# Editing a minibinder against an Anaerobacillus histidine kinase domain protein

The target is a histidine kinase domain-containing protein from Anaerobacillus alkalilacustris.

Target sequence: MFNMRETCQELAPPLLSEMGLEQALQDLVEKFKLRSNSKLNIKIVESPNPLLNNDYKLVIYRIVQELLNNANKHAKATEVTILIQINDKNLKLSYQDNGVGTDLSLISTDRKKIGLVGMAGRVHSVGGHMKFNSEPNKGMIVQAEIPLK

Starting binder: SSEILRRLRYFDLIMDLLERLEDLQERYEEESAREGGDEEARRRRRELVARALAIIIKYIETGPDEEETLREIREIIEEFLRQ

In silico complex, binder last:
Amino acid sequence: MFNMRETCQELAPPLLSEMGLEQALQDLVEKFKLRSNSKLNIKIVESPNPLLNNDYKLVIYRIVQELLNNANKHAKATEVTILIQINDKNLKLSYQDNGVGTDLSLISTDRKKIGLVGMAGRVHSVGGHMKFNSEPNKGMIVQAEIPLK
Amino acid sequence: SSEILRRLRYFDLIMDLLERLEDLQERYEEESAREGGDEEARRRRRELVARALAIIIKYIETGPDEEETLREIREIIEEFLRQ
Repeated sequence: MFNMRETCQELAPPLLSEMGLEQALQDLVEKFKLRSNSKLNIKIVESPNPLLNNDYKLVIYRIVQELLNNANKHAKATEVTILIQINDKNLKLSYQDNGVGTDLSLISTDRKKIGLVGMAGRVHSVGGHMKFNSEPNKGMIVQAEIPLK
Repeated sequence: SSEILRRLRYFDLIMDLLERLEDLQERYEEESAREGGDEEARRRRRELVARALAIIIKYIETGPDEEETLREIREIIEEFLRQ
């Protein structure tokens, strides 16, 4: 969740600039597993793309961070799946959980929906788009596509 | 690219302002619940927070100018603080 107090305490991770996106995401995975009993399945399928610069990597890192935070705090899921696919044209991210879900028609009235708005806005800022699908008790599906230019 | 970085920084600033506004709103609601307060001011503050979120959703859906969005959010915060 994008919360000013928590966000101000979270700086850009040095691991991202030093060891790259995959290692930074594995660090998020390890932290999630320490806090959660949910099974986390994450897969990164990467073809080298010289256009995948640090701005894109930071957006992806923040999106995964927020998705895992939401899963831990709100979803009550037993299973979480993230697939990240990077090719010569774009990056695609898929997230799915089997948790409690939410009524997306009320997006303007719920603080956990502010986190969804923040993720979508960041994807938009780098020229991508993000879609959310959820209903109460149907889990959450999040899909993002970012053209790498 | 400098354009991507500029857009990301503007959006981060906009979201930071929204989160600060939400935090202020929560404090005012708690104080009003304990001490009683001006019901018109409470209603206006709730309306301003809802309007700020709607502006950000519009930006995401249509892609309006980041500078204009930031200006609109700042104006809402100024009105909120006058309540």

All structures and outcomes here come from computational prediction, not from an assay.

## Mutant 1

Were the binder to take on alanine in place of Asp16 and glutamate in place of Leu17, the predicted result would be improved binding. Neither first-helix position holds a steady target contact before or after, so contacts do not explain the gain. This mutant becomes the current lead.

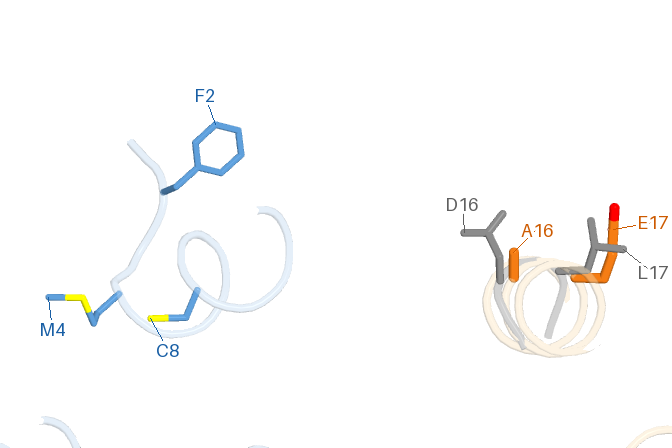
Binder Ala16 and Glu17 with target Phe2, Met4 and Cys8, showing old side chains in gray, new ones in orange and target residues in blue. Only one of the repeated predictions is pictured each time, with dashes for its possible hydrogen bonds; a bond that most other predictions lack is treated as absent in the text.

## Mutant 2

With glycine in place of Asp12 and glutamate in place of Pro64, predicted affinity goes down sharply. No reliable complex emerges. Glycine cannot keep Asp12's salt bridge to target Arg122 and may loosen the first helix, though the loop edit, where proline only grazes target His124, could also contribute.

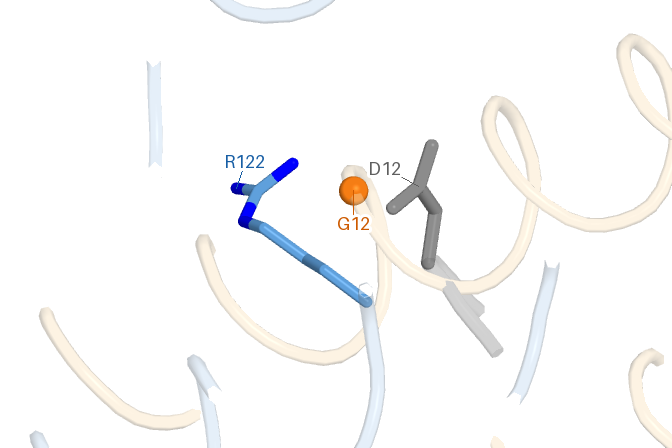
Glycine in place of binder Asp12, with target Arg122.

## Mutant 3

Checked in silico, glutamate in place of Leu5 with tyrosine in place of Arg7 looks like a major downgrade. The binder's placement becomes uncertain. Leu5 brushes target Asp55, which could repel a glutamate, and Arg7 rests against target Ser125, so either edit may be responsible.

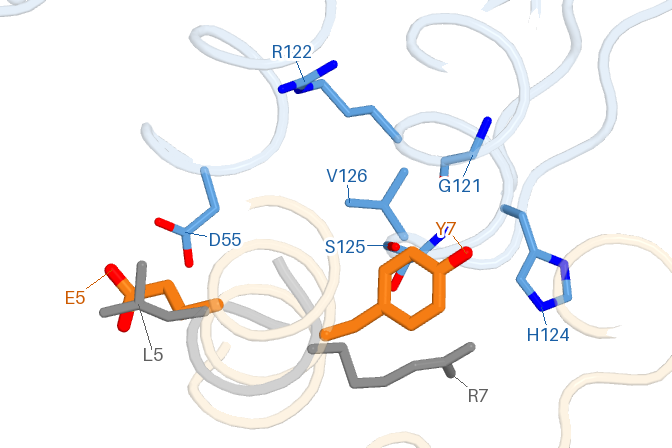
Binder Glu5 and Tyr7 laid onto the earlier pose, with target Asp55, Arg122 and Ser125.

## Mutant 4

The binder with arginine in place of Phe11 and aspartate in place of Gly63 is a far weaker predicted hit than the current lead. It has no trustworthy pose. Phe11 covers target Gly118, Gly121 and Arg122, a patch that probably suits a ring better than another positive charge. The loop's Gly63, also replaced, hydrogen-bonds through its backbone to target His124.

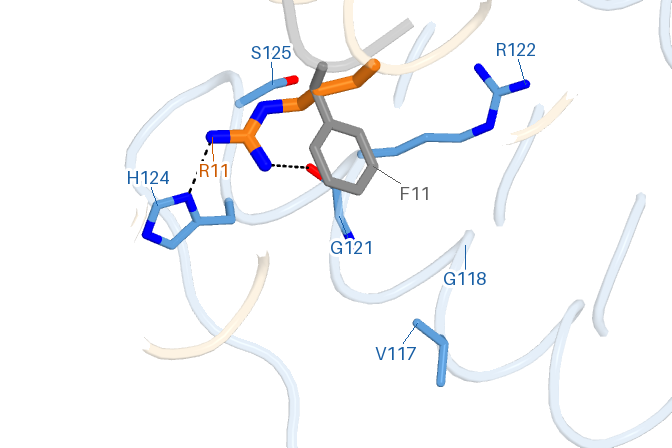
Arginine in place of binder Phe11, with target Gly118, Gly121 and Arg122.

## Mutant 5

Putting tyrosine in place of Arg7 and asparagine in place of Phe11 badly hurts predicted binding. Docking is again unresolved. The edits replace the side chains lying against target Ser125 and the Gly118–Arg122 patch, and small, polar asparagine probably cannot cover what phenylalanine does.

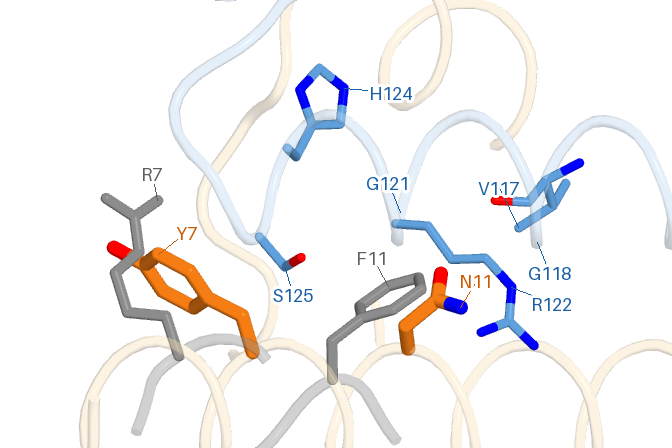
Binder Tyr7 and Asn11, with target Gly118, Gly121, Arg122 and Ser125.

## Mutant 6

Were the binder to carry asparagine in place of Val49 and alanine in place of Gly63, the expected result would be a large loss of binding. No dependable arrangement appears. Val49 has no steady target contact here, but asparagine may destabilize the second helix. Alanine may restrict the loop backbone that bonds to target His124.

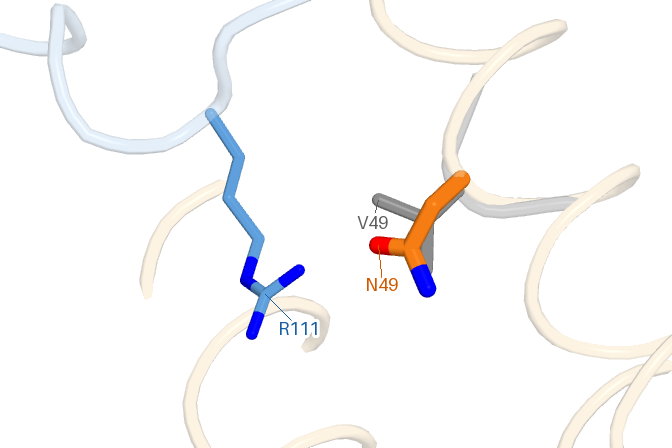
Asparagine in place of binder Val49, laid onto the earlier pose, with target Arg111.

## Mutant 7

With lysine in place of Leu5 and leucine in place of Ile60, predicted affinity holds about steady. Lys5 forms a salt bridge with target Asp55. Leu60 keeps target Ala120 and leans on His124, but gives up Ile60's packing on Val117 and Gly121 and its backbone bond to His124. A gain and a loss may cancel, and neither edit is kept.

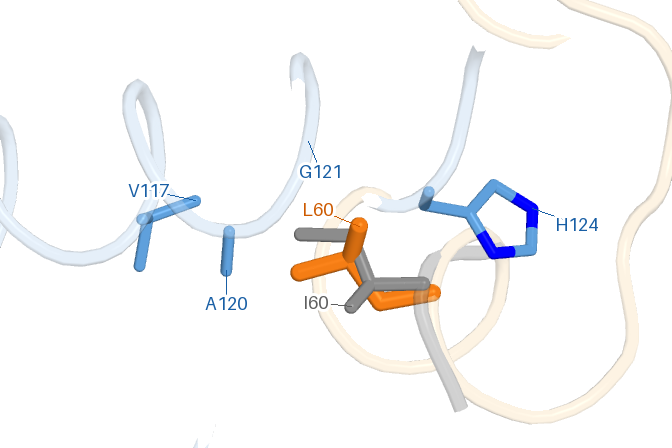
Leucine in place of binder Ile60, with target Val117, Ala120, Gly121 and His124.

## Mutant 8

Checked in silico, threonine in place of Leu18 with glutamate in place of Gly63 looks like a severe downgrade. The complex cannot be placed with confidence. Threonine offers less hydrophobic surface to target Ile114 than leucine does, and glutamate may disturb the loop's bond to target His124.

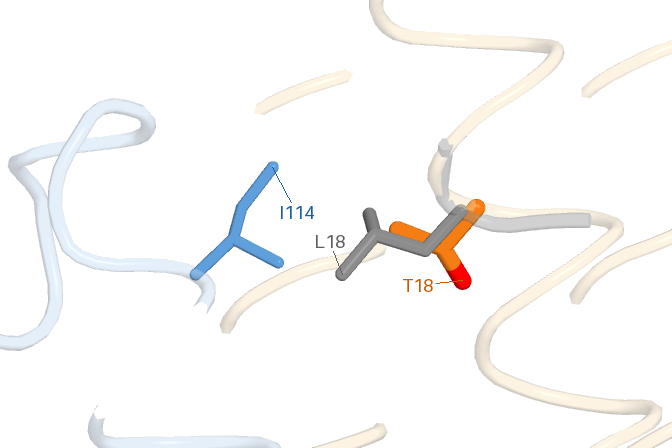
Threonine in place of binder Leu18, laid onto the earlier pose, with target Ile114.

## Mutant 9

The binder with histidine in place of Glu22 and glutamate in place of Ile57 is a far stronger predicted hit. His22 keeps the packing on target Arg111 and Ile114 and adds a hydrogen bond to the target's Thr109 backbone. On the second helix, Glu57 forms a salt bridge with target Lys113, where isoleucine has no steady partner. Binder Leu53 also settles against Thr109 and Lys113. Either new polar link could drive the gain, and both edits enter the current lead.

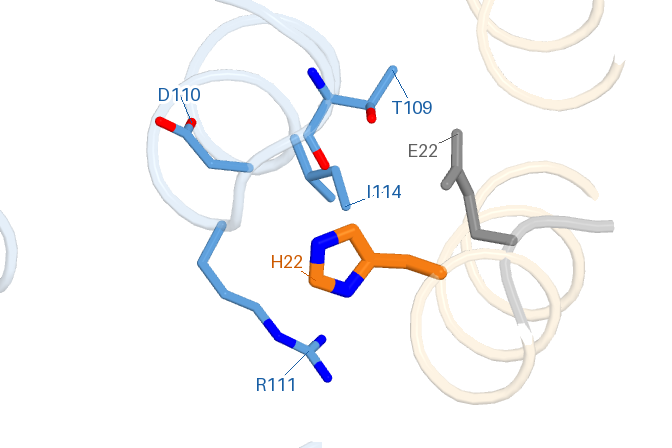
Histidine in place of binder Glu22, with target Thr109, Asp110, Arg111 and Ile114.

## Mutant 10

Putting aspartate in place of Ser1 and alanine in place of Gly63 hurts predicted binding. Position 1 loses its faint contact with target Asn53 and Asp55. Binder positions 63 and 59 both lose backbone bonds to target His124, suggesting that the loop needs glycine's flexibility, though the edits are not separated.

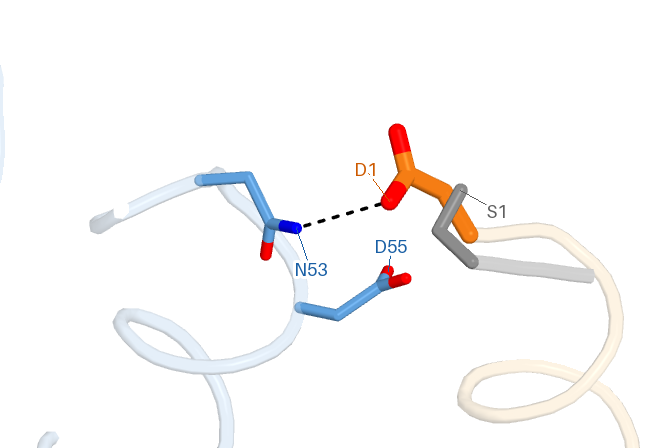
Aspartate in place of binder Ser1, with target Asn53 and Asp55.

## Mutant 11

Were the binder to take on glutamine in place of Asp23 and glycine in place of Tyr59, the predicted result would be a loss of binding. Neutral Gln23 only skims target Arg111, ending a salt bridge. Gly59 retains none of tyrosine's packing on target His124 or its hydrogen bonds to His124 and Ser125. Both losses plausibly matter.

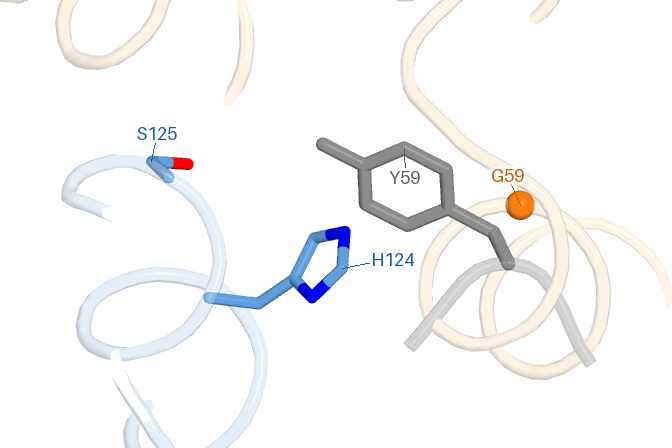
Glycine in place of binder Tyr59, with target His124 and Ser125.

## Mutant 12

With phenylalanine in place of Arg7 and glutamine in place of Glu19, computed affinity goes down steeply. Phe7 still lies against target Ser125, but its ring cannot donate arginine's hydrogen bond to that backbone. Gln19 loses the salt bridges to target Arg5 and Arg111, and binder Tyr59 slips off target His124. Similar bulk apparently cannot replace these polar links.

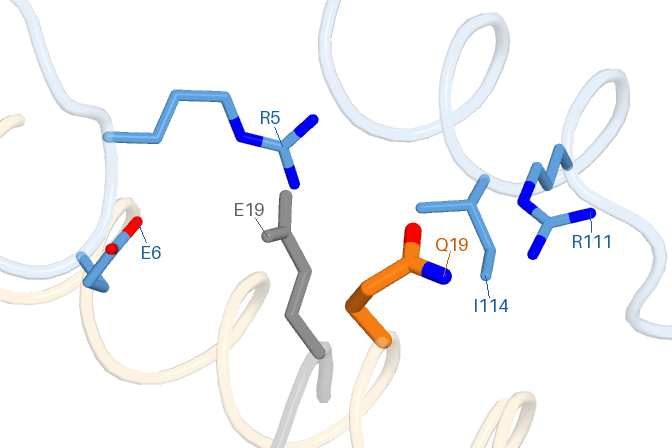
Glutamine in place of binder Glu19, with target Arg5, Glu6, Arg111 and Ile114.

## Mutant 13

Checked in silico, isoleucine in place of Val49 with tyrosine in place of Glu57 looks like a large downgrade. Ile49 packs against target Thr109, as valine does in the current lead. Tyr57 loses the salt bridge to target Lys113 and finds no substitute, making it the likelier cause. Binder Leu53 also leaves Lys113, and two backbone bonds to target His124 disappear.

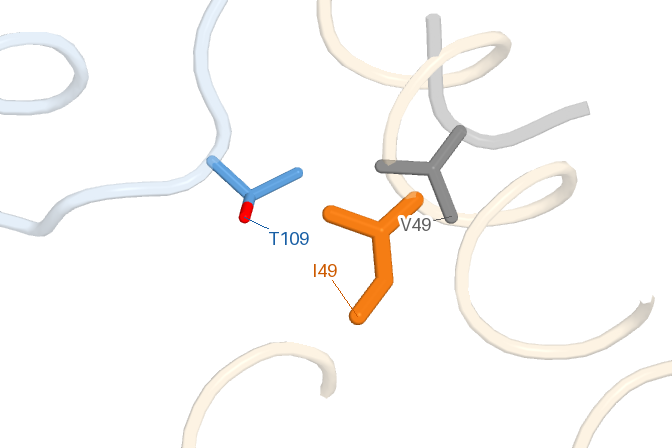
Isoleucine in place of binder Val49, with target Thr109.

## Mutant 14

The binder with isoleucine in place of Glu57 and tyrosine in place of Lys58 is a much weaker predicted hit. Ile57 reaches target Val117 but cannot pair with Lys113, while position 58 has no steady contact either way. A second large drop on removing Glu57 suggests that its charge matters more than added hydrophobic contact.

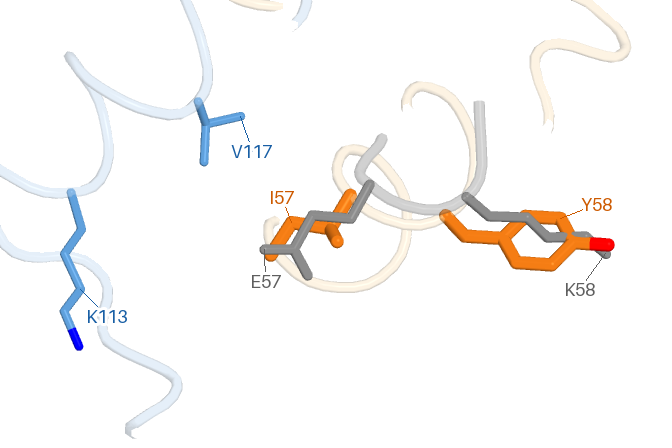
Binder Ile57 and Tyr58, with target Lys113 and Val117.

## Mutant 15

Putting tyrosine in place of Ser1 and leucine in place of Arg7 greatly hurts predicted binding. Tyr1 drops a marginal contact with target Asn53 and Asp55. Leu7 hardly reaches target Ser125 and cannot bond to its backbone. As with the aromatic replacements, losing arginine's long, hydrogen-donating side chain is a plausible cause.

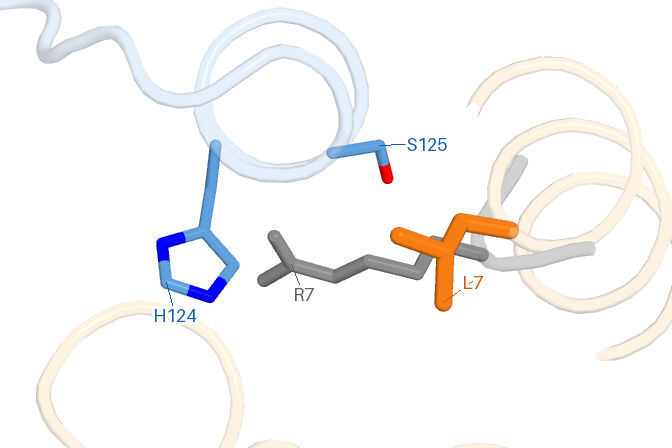
Leucine in place of binder Arg7, with target His124 and Ser125.

## Mutant 16

Were the binder to carry leucine in place of Phe11 and isoleucine in place of Leu53, the expected result would be weaker binding. Leu11 keeps target Gly121 and Arg122 but misses Gly118, while Ile53 keeps target Thr109 and Lys113 but misses Val117. Binder Arg7 and Tyr59 also lose hydrogen bonds. Shape seems to matter here as well as hydrophobicity.

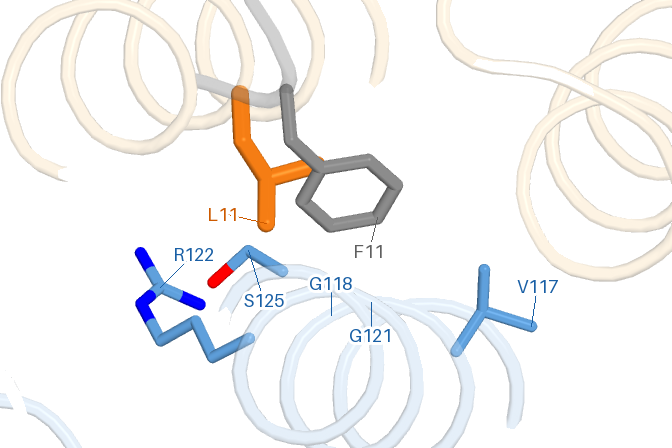
Leucine in place of binder Phe11, with target Gly118, Gly121 and Arg122.

## Mutant 17

With arginine in place of Leu5 and tyrosine in place of Arg20, predicted affinity goes up. Arg5 packs against target Asp55 and forms a salt bridge, while position 20 has no steady contact before or after. The bridge is a plausible contributor, although lysine makes it too, with no net gain alongside Leu60. Both edits are kept.

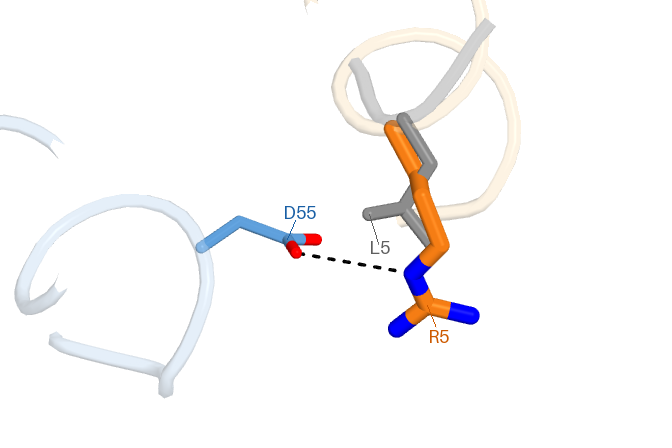
Arginine in place of binder Leu5, with target Asp55.

## What this target wants

Mutant 17 is the best design overall, with a confidently modelled interface and far better predicted binding than the start. It carries Arg5, Ala16, Glu17, Tyr20, His22 and Glu57.

Final binder: SSEIRRRLRYFDLIMAELEYLHDLQERYEEESAREGGDEEARRRRRELVARALAIIEKYIETGPDEEETLREIREIIEEFLRQ

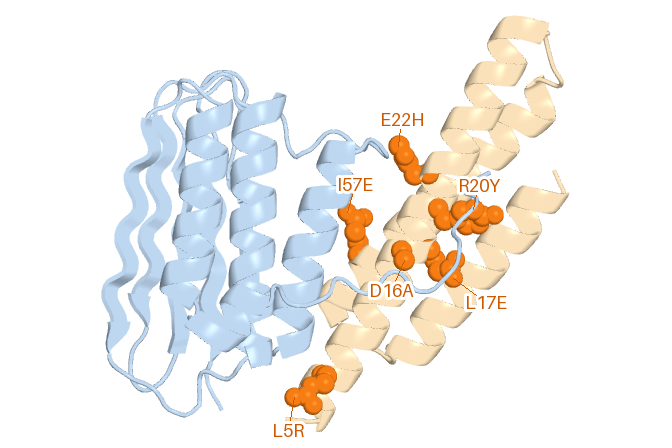
The final complex, with the target pale blue, the binder pale orange and side chains that differ from the start as orange spheres.

The predictions favor a hydrophobic center, with binder Phe11 over target Gly118, Gly121 and Arg122, and binder Ile60 against target Ala120 and Gly121. Binder Met15 and Leu18 cover target Ile114, while binder Leu53 meets target Thr109 and Lys113. Binder Ile4 and Leu8 pack around target Val126.

Around this center, they favor complementary charges: acids at binder positions 12, 23 and 57 for target Arg122, Arg111 and Lys113, and arginine at 5 for target Asp55. Binder Glu19 also appears worth keeping. Hydrogen bonds complete the interface, from binder Arg7 and His22 to the target backbone at Ser125 and Thr109, and from binder Tyr59 to target His124 and Ser125.

Because every edit comes paired, individual preferences remain inferences. The predictions argue against removing those acids, replacing Arg7 with an aromatic or aliphatic residue, giving up the ring at Phe11 or Tyr59, and adding a side chain at Gly63.